A lysine on a helix of the KTSC domain-containing protein stands out in the starting model, where both chains of an antibody Fv close around it. All structures and binding effects described here come from computer prediction, and none has been measured in a laboratory.

Target: MERKSVKSSKVKSIGYDEDTCILEVEFNNSSIYHYHGVPLKLYNRLMNDSSKGRFMKNKIRYKYKNSCIKK

Starting Fv: VH: QVQLQQSGAELMKPGASVKISCKATGYTYKAIEIEWVKQRPGHGLEWIGEIKLFFLNINYNEKFKGKATFTADTSSNTAYMQLSSLTSEDSAVYYCARDTGTIDIPFAYWGQGTSVTVSS VL: DIKMTQSPSSMYASLGERVTITCKASQDIYSDVSWFQQKPGKSPKTLIYRSSNLNDGVPSRFSGSGSGQDYSLTISSLEYEDMGIYYCLQDEGLPYTFGSGTKLEIK

Co-folded model of the target and the binder:
């Protein structure tokens, strides 16, 4: 999955697959997570939010099932 | 045109269970969230929880864990909420609501409501 | 839980009057607030989303504003059809929480 680099204190890069609704997030500690069932509209909000760490914590982390694909 | 059609009113005895349906028509996106909301007479609105209709991921308000159970039939675009061990506190109108698939408008569409009355 | 303190609980206003309803969140909610209108015997209807965005089909006399913890809904010139109960909702954090509602009656 292709990821776009972002400016954030916590998030390094973000990718999204519209067909599977999988959000892939690389954090600055090099961990990579998949979040399942994330709607395109929420991905668009995340990419436009000035505080991606807060957005991840409040809108993604506790609402969508996740799997760590790299520690 | 998006519509949410809920099942009809229910008159229930204490201790029983009831299952409310919410059928979505106008399906446009697979990551649709169905919200469940309680409104008691003379009281405001209270969020019960949500289910992602296509992915079946569920978030409950802690207040309703053990009271409400969400399920869905994705082939019919129908979400269900079961209320168990009914008491008079469960007498309310119950709404389902959903977001839009393209713009993040939460609770954009509402069902007509299902009245549940628990008699002694 | 994020508490939404809505005021007033009820009000009377005249046709053509400017009406403002407020919600105060117990913490910053980053404009993740929506406003709903509920007429007697009907389901709620979404008026405003994300603090200030007018939902499709909602008259332009409705507007929303605010930031941080403080948000408001304004009706610029009250019309008879605006009678009902208004609710705010935050969806910044779980559980989602509604304000207690404002009953708007017309003299």
């Amino acid at each position: 999955m292709e990821r776009k680099s972002v400016k954030s204190s916590k998030v390094k890069s973000i990718g999204y697959d519209e067909d599977t609704c999988i959000l892939e997030v690389e954090f600055n500690n090099s961990s990579i997570y998949h979040y399942h069932g994330v709607p395109l509209k929420l991905y668009n909000r995340l990419m436009n939010d000035s505080s991606k760490g807060r957005f991840m914590k409040n809108k993604i982390r506790y609402k969508y099932k996740n799997s760590c694909i790299k520690k | 045109q998006v519509q949410l059609q809920q099942s009809g009113a229910e008159l229930m005895k204490p201790g029983a269970s009831v299952k409310i349906s919410c059928k979505a028509t106008g399906y446009t996106y697979k990551a649709i969230e169905i919200e469940w909301v309680k409104q008691r007479p003379g009281h405001g609105l209270e969020w019960i929880g949500e289910i992602k209709l296509f992915f079946l991921n569920i978030n409950y308000n802690e207040k309703f864990k053990g009271k409400a159970t969400f399920t869905a039939d994705t082939s019919s675009n129908t979400a269900y909420m079961q209320l168990s061990s009914l008491t008079s506190e469960d007498s309310a109108v119950y709404y389902c609501a959903r977001d839009t698939g393209t713009i993040d408008i939460p609770f954009a569409y509402w069902g007509q409501g299902t009245s549940v009355t628990v008699s002694s | 839980d994020i508490k939404m303190t809505q005021s007033p609980s009820s009000m009377y206003a005249s046709l053509g009057e400017r009406v403002t309803i407020t919600c105060k969140a117990s913490q910053d909610i980053y404009s993740d607030v929506s406003w709903f209108q509920q007429k007697p015997g009907k389901s709620p209807k979404t008026l405003i989303y994300r603090s200030s965005n007018l939902n499709d089909g909602v008259p332009s006399r409705f507007s929303g504003s605010g930031s941080g913890q403080d948000y408001s809904l304004t009706i610029s010139s009250l019309e008879y059809e605006d009678m009902g109960i208004y609710y705010c909702l935050q969806d910044e954090g779980l559980p989602y929480t509604f304000g207690s509602g404002t009953k708007l009656e017309i003299k």

That lysine is Lys63. Target residues have no prefix, while H: and L: mark the antibody's heavy and light chains, each numbered sequentially. Every design is compared with the parent sequence, the best found up to that point.

## Design 1

What does H:G101P do in CDR-H3?

Prediction: It underperforms badly in silico, and no reliable binding pose emerges. H:Gly101 only grazes Lys41, so little direct contact is at stake. Proline's rigid ring may instead distort a loop whose aspartates pair with Lys41 and Arg45.

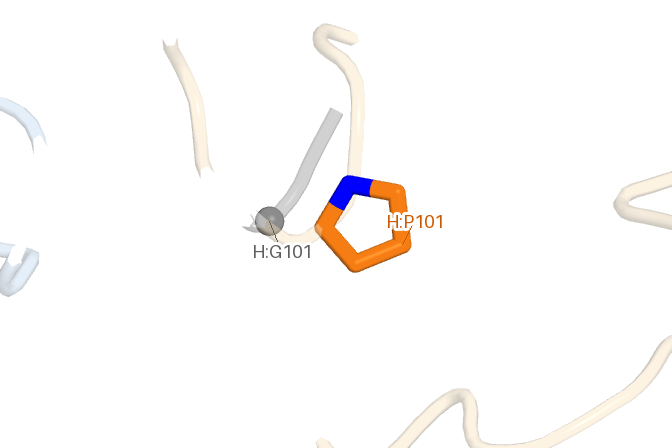
H:G101P overlaid on the parent pose, with no target residue near enough to draw; close-ups show old side chains gray, new ones orange and target residues blue. Throughout, dashed lines are the polar contacts of just the one model drawn; a bond that most other predictions lack is treated as absent in the text.

## Design 2

How does H:Y29L + H:K30I fare in CDR-H1?

Prediction: It scores far below the parent sequence, with its placement uncertain. H:Tyr29 rests on Pro39 and hydrogen-bonds to the Leu40 backbone, while H:Lys30 lies against Cys21 and bonds to the Asp19 backbone. Aliphatic side chains cannot make these hydrogen bonds, and either loss could matter.

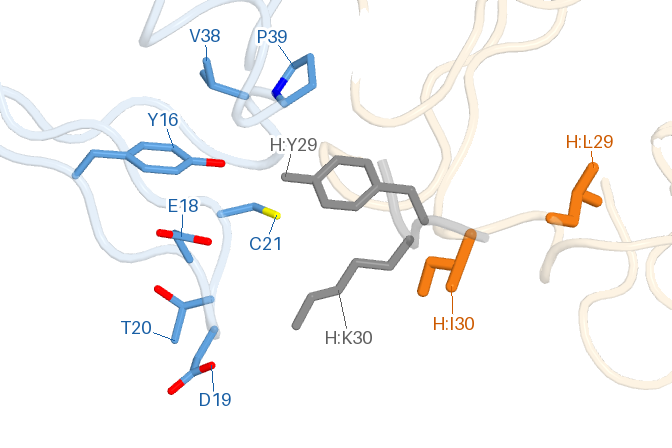
H:Y29L + H:K30I overlaid on the parent pose near Asp19, Cys21 and Pro39.

## Design 3

What follows from H:Y29W + H:N59I + L:D32V + L:Y96E?

Prediction: The modelled interface deteriorates sharply, leaving no dependable pose. The mutations remove H:Tyr29's hydroxyl, L:Asp32's salt bridges to Arg45 and Lys59, and the groups with which H:Asn59 and L:Tyr96 hydrogen-bond to Lys63. Their effects cannot be separated.

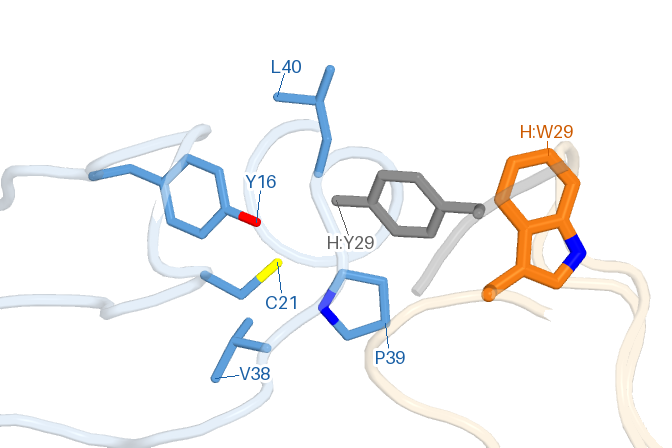
H:Y29W beside Tyr16, Pro39 and Leu40.

## Design 4

What is the effect of L:Y96R in CDR-L3?

Prediction: It scores level with the parent sequence, which stays. A hydrogen bond to Lys63 gives way to a like charge nearby, and several heavy-chain hydrogen bonds disappear. New contacts may compensate, including H:Tyr29 with Lys41 and L:Glu92 with Lys59.

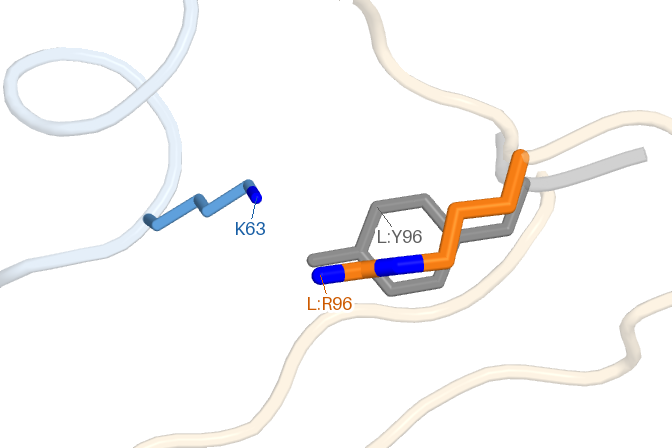
L:Y96R next to Lys63.

## Design 5

How does H:Y29V + L:Y96G compare?

Prediction: It underperforms in silico and cannot be placed with confidence. Valine offers Pro39 less surface and Leu40 no hydrogen bond, while glycine leaves no side chain facing Lys63. Design 4 showed that L:Tyr96 is replaceable, but deleting its bulk could still contribute.

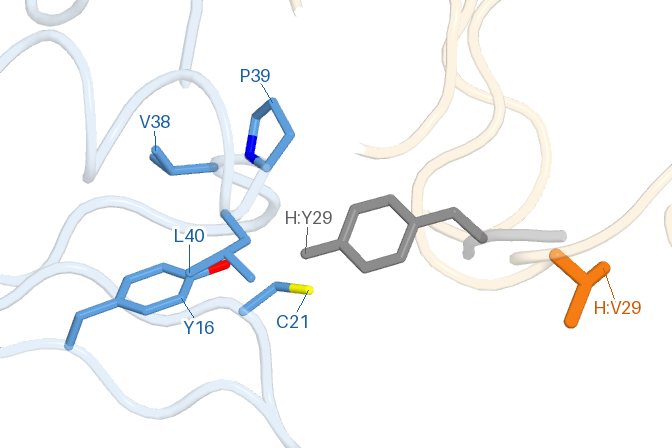
H:Y29V overlaid on the parent pose near Pro39 and Leu40.

## Design 6

What happens with H:E33L + L:E92T?

Prediction: The result is computed to be neutral, so neither mutation is kept. In CDR-H1, leucine loses glutamate's hydrogen bond to Tyr64. In CDR-L3, threonine gives up the Arg54 salt bridge and Asn58 hydrogen bond, but still touches Asn58 and bonds to Lys63 through its backbone. Both acids appear dispensable here.

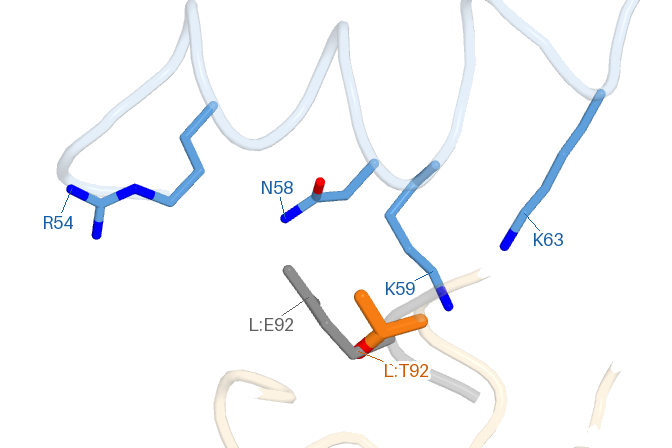
L:E92T among Arg54, Asn58, Lys59 and Lys63.

## Design 7

And H:A31R + H:E33L, both in CDR-H1?

Prediction: This pair is computed to be strongly unfavorable, with no trustworthy pose. H:E33L was tolerated in design 6, albeit with another partner, so suspicion falls on the arginine. H:Ala31 sits against Pro39, where a long, charged side chain may not fit.

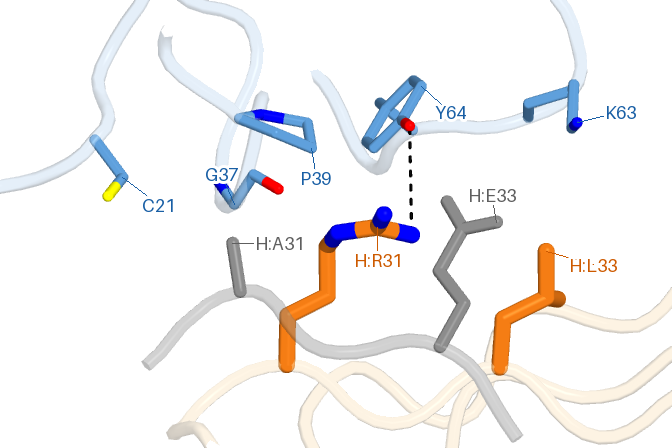
H:A31R + H:E33L near Pro39, Lys63 and Tyr64.

## Design 8

Where does H:K30N + L:E92D land?

Prediction: It scores far below the parent sequence, and the pose is unresolved. Both side chains shorten, possibly putting Asp19 beyond the reach of the first, and Arg54 and Asn58 beyond the second. Yet design 6 tolerated losing the Arg54 bridge, so that loss is a poor explanation.

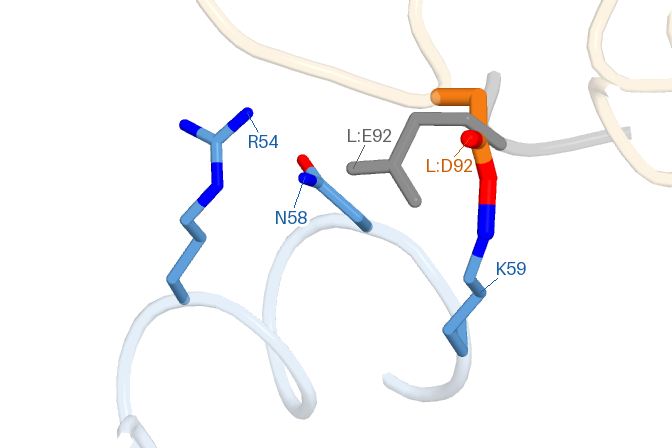
L:E92D near Arg54, Asn58 and Lys59.

## Design 9

What does L:E92L do by itself?

Prediction: It outperforms in silico and becomes the parent sequence. Leucine keeps the packing against Asn58 while surrendering glutamate's hydrogen bond and Arg54 salt bridge. The L:Asp91 backbone gains a bond to Lys63, and L:Arg50 no longer crowds the like-charged Lys59. These indirect changes may explain the gain.

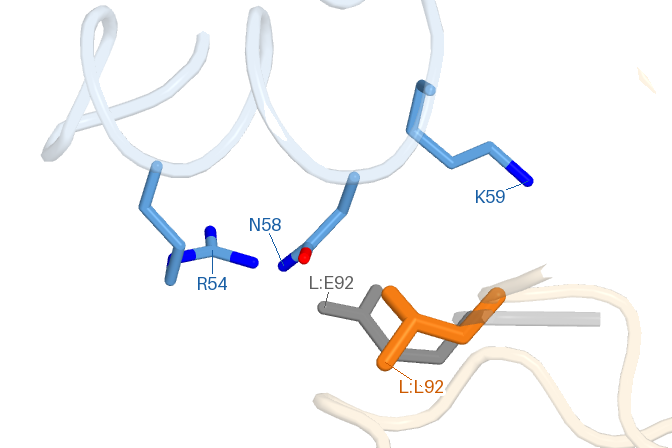
L:E92L near Arg54, Asn58 and Lys59.

## Design 10

How does H:D99E + L:L94N fare across the CDR3 loops?

Prediction: The modelled interface deteriorates greatly. Glutamate still touches Lys41 but loses aspartate's salt bridge, suggesting that length matters as well as charge. Asparagine abandons leucine's packing against Lys63, and hydrogen bonds to Lys63 and Tyr64 vanish elsewhere. Either mutation could be responsible.

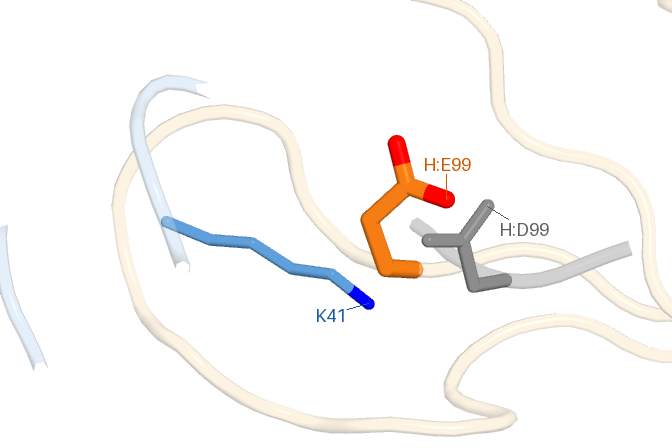
H:D99E beside Lys41.

## Design 11

What comes of H:Y29L + H:D99T + H:G101E + L:D32I?

Prediction: It underperforms severely in silico, without a credible pose. The acids pairing with Lys41, Arg45 and Lys59 from H:Asp99 and L:Asp32 are gone, as is the tyrosine on Pro39. H:Gly101, whose backbone bonds to Lys41 in this parent, also gains bulk. No single cause is isolated.

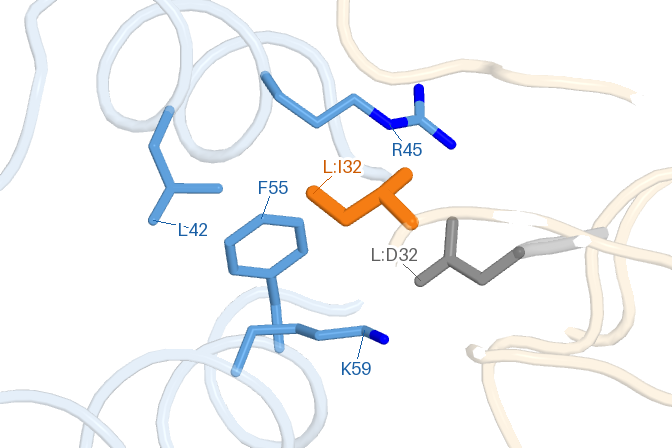
L:D32I near Arg45 and Lys59.

## Design 12

What is the outcome of H:K30R + H:K52Q?

Prediction: The modelled interface improves greatly, and this becomes the parent sequence. Arginine preserves the bond to the Asp19 backbone. In CDR-H2, glutamine still lies against Tyr64 and adds a hydrogen bond to the Gly37 backbone. H:Glu33 and H:Glu50 now form salt bridges with Lys63, perhaps because a competing positive charge has left, though neither mutation was tried alone.

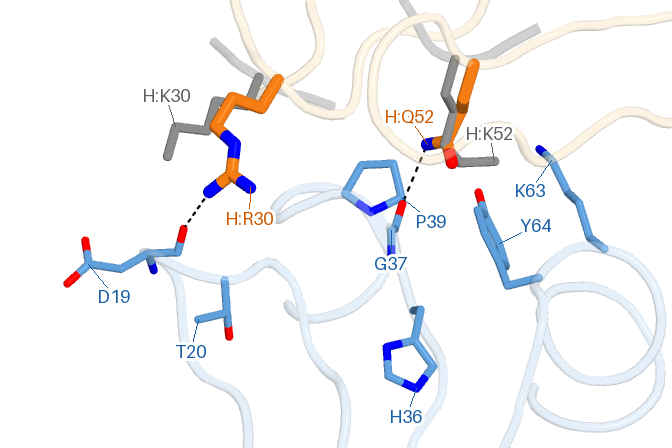
H:K30R + H:K52Q near Asp19, Gly37, Lys63 and Tyr64.

## Design 13

How does L:L92I + L:L94F compare?

Prediction: It ties in silico, leaving the parent sequence unchanged. Isoleucine touches Lys59 as well as Asn58, and phenylalanine takes over leucine's place against Lys63. Either nonpolar shape seems able to cover that lysine's hydrocarbon stem.

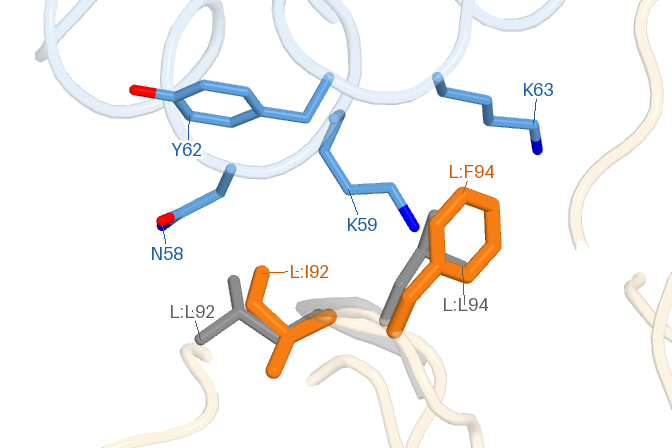
L:L92I + L:L94F near Asn58, Lys59 and Lys63.

## Design 14

What does H:N57G do in CDR-H2?

Prediction: It scores about even with the parent sequence and is not adopted. Glycine forfeits asparagine's packing on Tyr64 and its hydrogen bonds to the His36 and Lys65 backbones. Those contacts apparently add little, or glycine's flexibility offsets their loss.

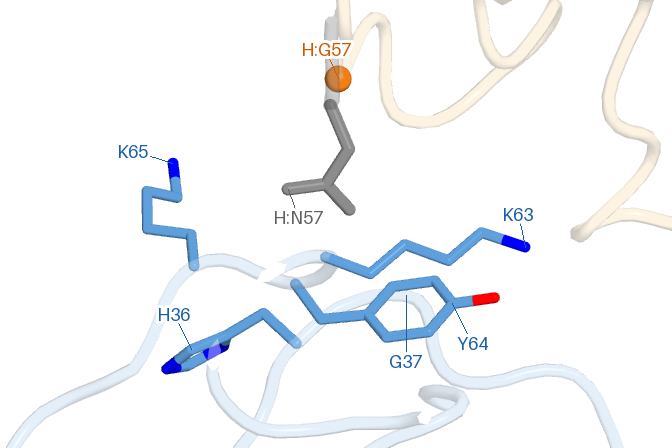
H:N57G near His36, Tyr64 and Lys65.

## Design 15

What results from H:R30S + H:E33Q + H:G101S + L:L92E?

Prediction: The combination is computed to be favorable and becomes the parent sequence. H:Ser30 drops the Asp19 bond, H:Gln33 loses the links to Lys63 and Tyr64, and H:Ser101 merely brushes Lys41. L:Glu92 restores the Arg54 salt bridge and Asn58 hydrogen bond, while H:Tyr29 and the H:Thr100 backbone gain bonds to Lys41.

Better engagement of Lys41 may be the reason. Although this reverses design 9's mutation, the other changes prevent crediting glutamate itself.

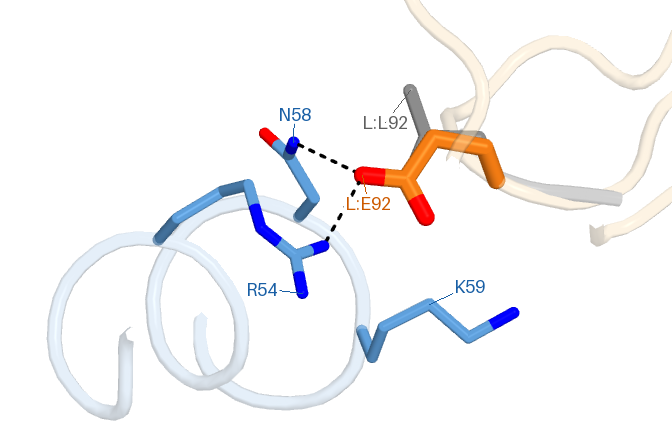
L:L92E near Arg54, Asn58 and Lys59.

## Design 16

What is the effect of H:S101A?

Prediction: The modelled interface holds steady, and serine stays. Both residues only skim Lys41, so the hydroxyl seems unimportant, and H:Gln52's lost contact with Tyr64 has no evident cost. Alongside design 1, this suggests that the position suits small residues other than proline.

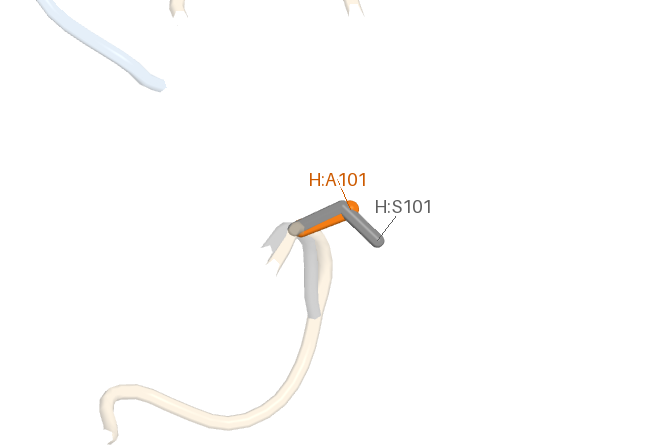
H:S101A, with no target residue near enough to draw.

## Design 17

How does H:F55N + H:D99R + H:S101N + H:D104E fare?

Prediction: It is computed to be highly unfavorable, and no convincing pose forms. The ring covering Cys21 and Gly37 disappears, and arginine puts a positive charge where aspartate paired with Lys41. H:Ser101 grows, and the acid bridging Lys41 and Arg45 lengthens. Repulsion is plausible, but any of these could contribute.

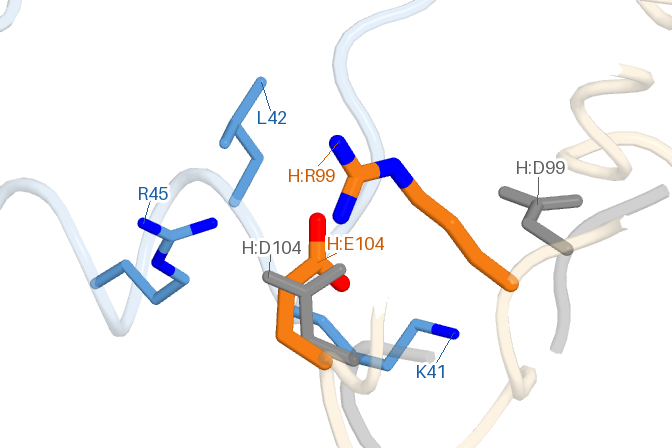
H:D99R + H:D104E near Lys41 and Arg45.

## Design 18

What happens in CDR-H2 with H:F55Y + H:N57T?

Prediction: It scores far below the parent sequence. Tyrosine bonds to the Thr20 backbone, but its packing shifts from Cys21 to His36. Threonine loses asparagine's backbone-directed hydrogen bonds, and the H:Glu50 bridge to Lys63 breaks. Since design 14 tolerated losing the asparagine, the added hydroxyl or threonine's branching may be disruptive.

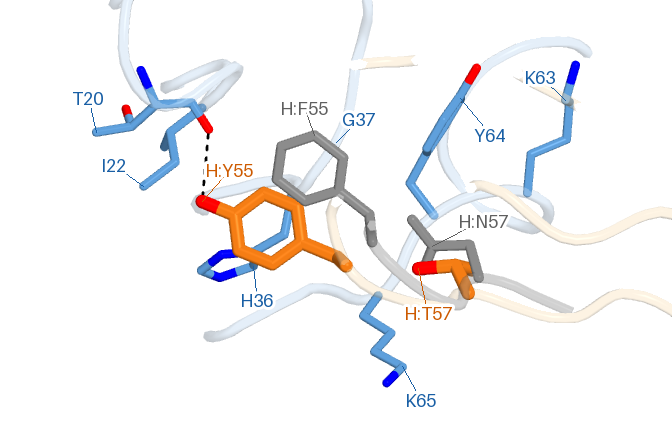
H:F55Y + H:N57T near Thr20, His36, Gly37 and Tyr64.

## What the target wants

Design 15 is the best overall, scoring far above the start with a confidently predicted interface. Its net mutations are H:K30S + H:E33Q + H:K52Q + H:G101S.

Final Fv: VH: QVQLQQSGAELMKPGASVKISCKATGYTYSAIQIEWVKQRPGHGLEWIGEIQLFFLNINYNEKFKGKATFTADTSSNTAYMQLSSLTSEDSAVYYCARDTSTIDIPFAYWGQGTSVTVSS VL: DIKMTQSPSSMYASLGERVTITCKASQDIYSDVSWFQQKPGKSPKTLIYRSSNLNDGVPSRFSGSGSGQDYSLTISSLEYEDMGIYYCLQDEGLPYTFGSGTKLEIK

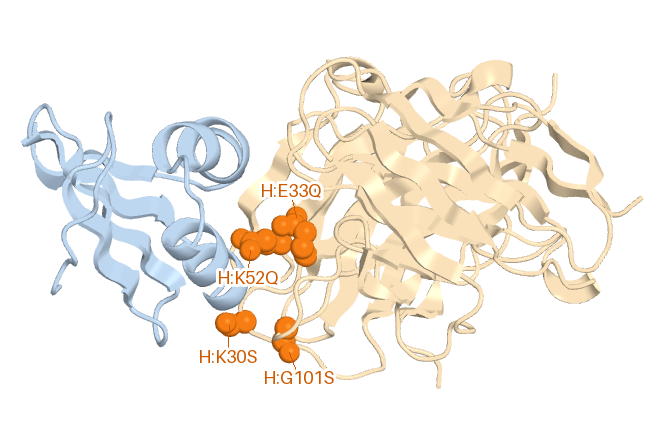
The final complex, with the target pale blue, the binder pale orange and side chains differing from the start as orange spheres.

The predictions favor acids facing this basic surface: H:Asp99 and H:Asp104 at Lys41, H:Asp104 and L:Asp32 at Arg45, L:Asp32 and L:Asp91 at Lys59, and H:Glu50 at Lys63. Lys63 also takes nonpolar cover from L:Leu94 or a phenylalanine there. Neutral H:Gln52 suits the Gly37 backbone, while H:Tyr29 bonds to Lys41, small H:Ala31 fits against Pro39, and H:Phe55 covers Cys21 and Gly37.

Heavy positions 30, 33 and 57 and light positions 92 and 96 allow some variation, depending on their partners. The predictions argue against proline at heavy position 101. With less certainty, because the mutations came in groups, they also discourage replacing H:Tyr29, H:Phe55 or L:Leu94's nonpolar surface, enlarging H:Ala31, and lengthening, neutralizing or reversing the charge of the interface aspartates.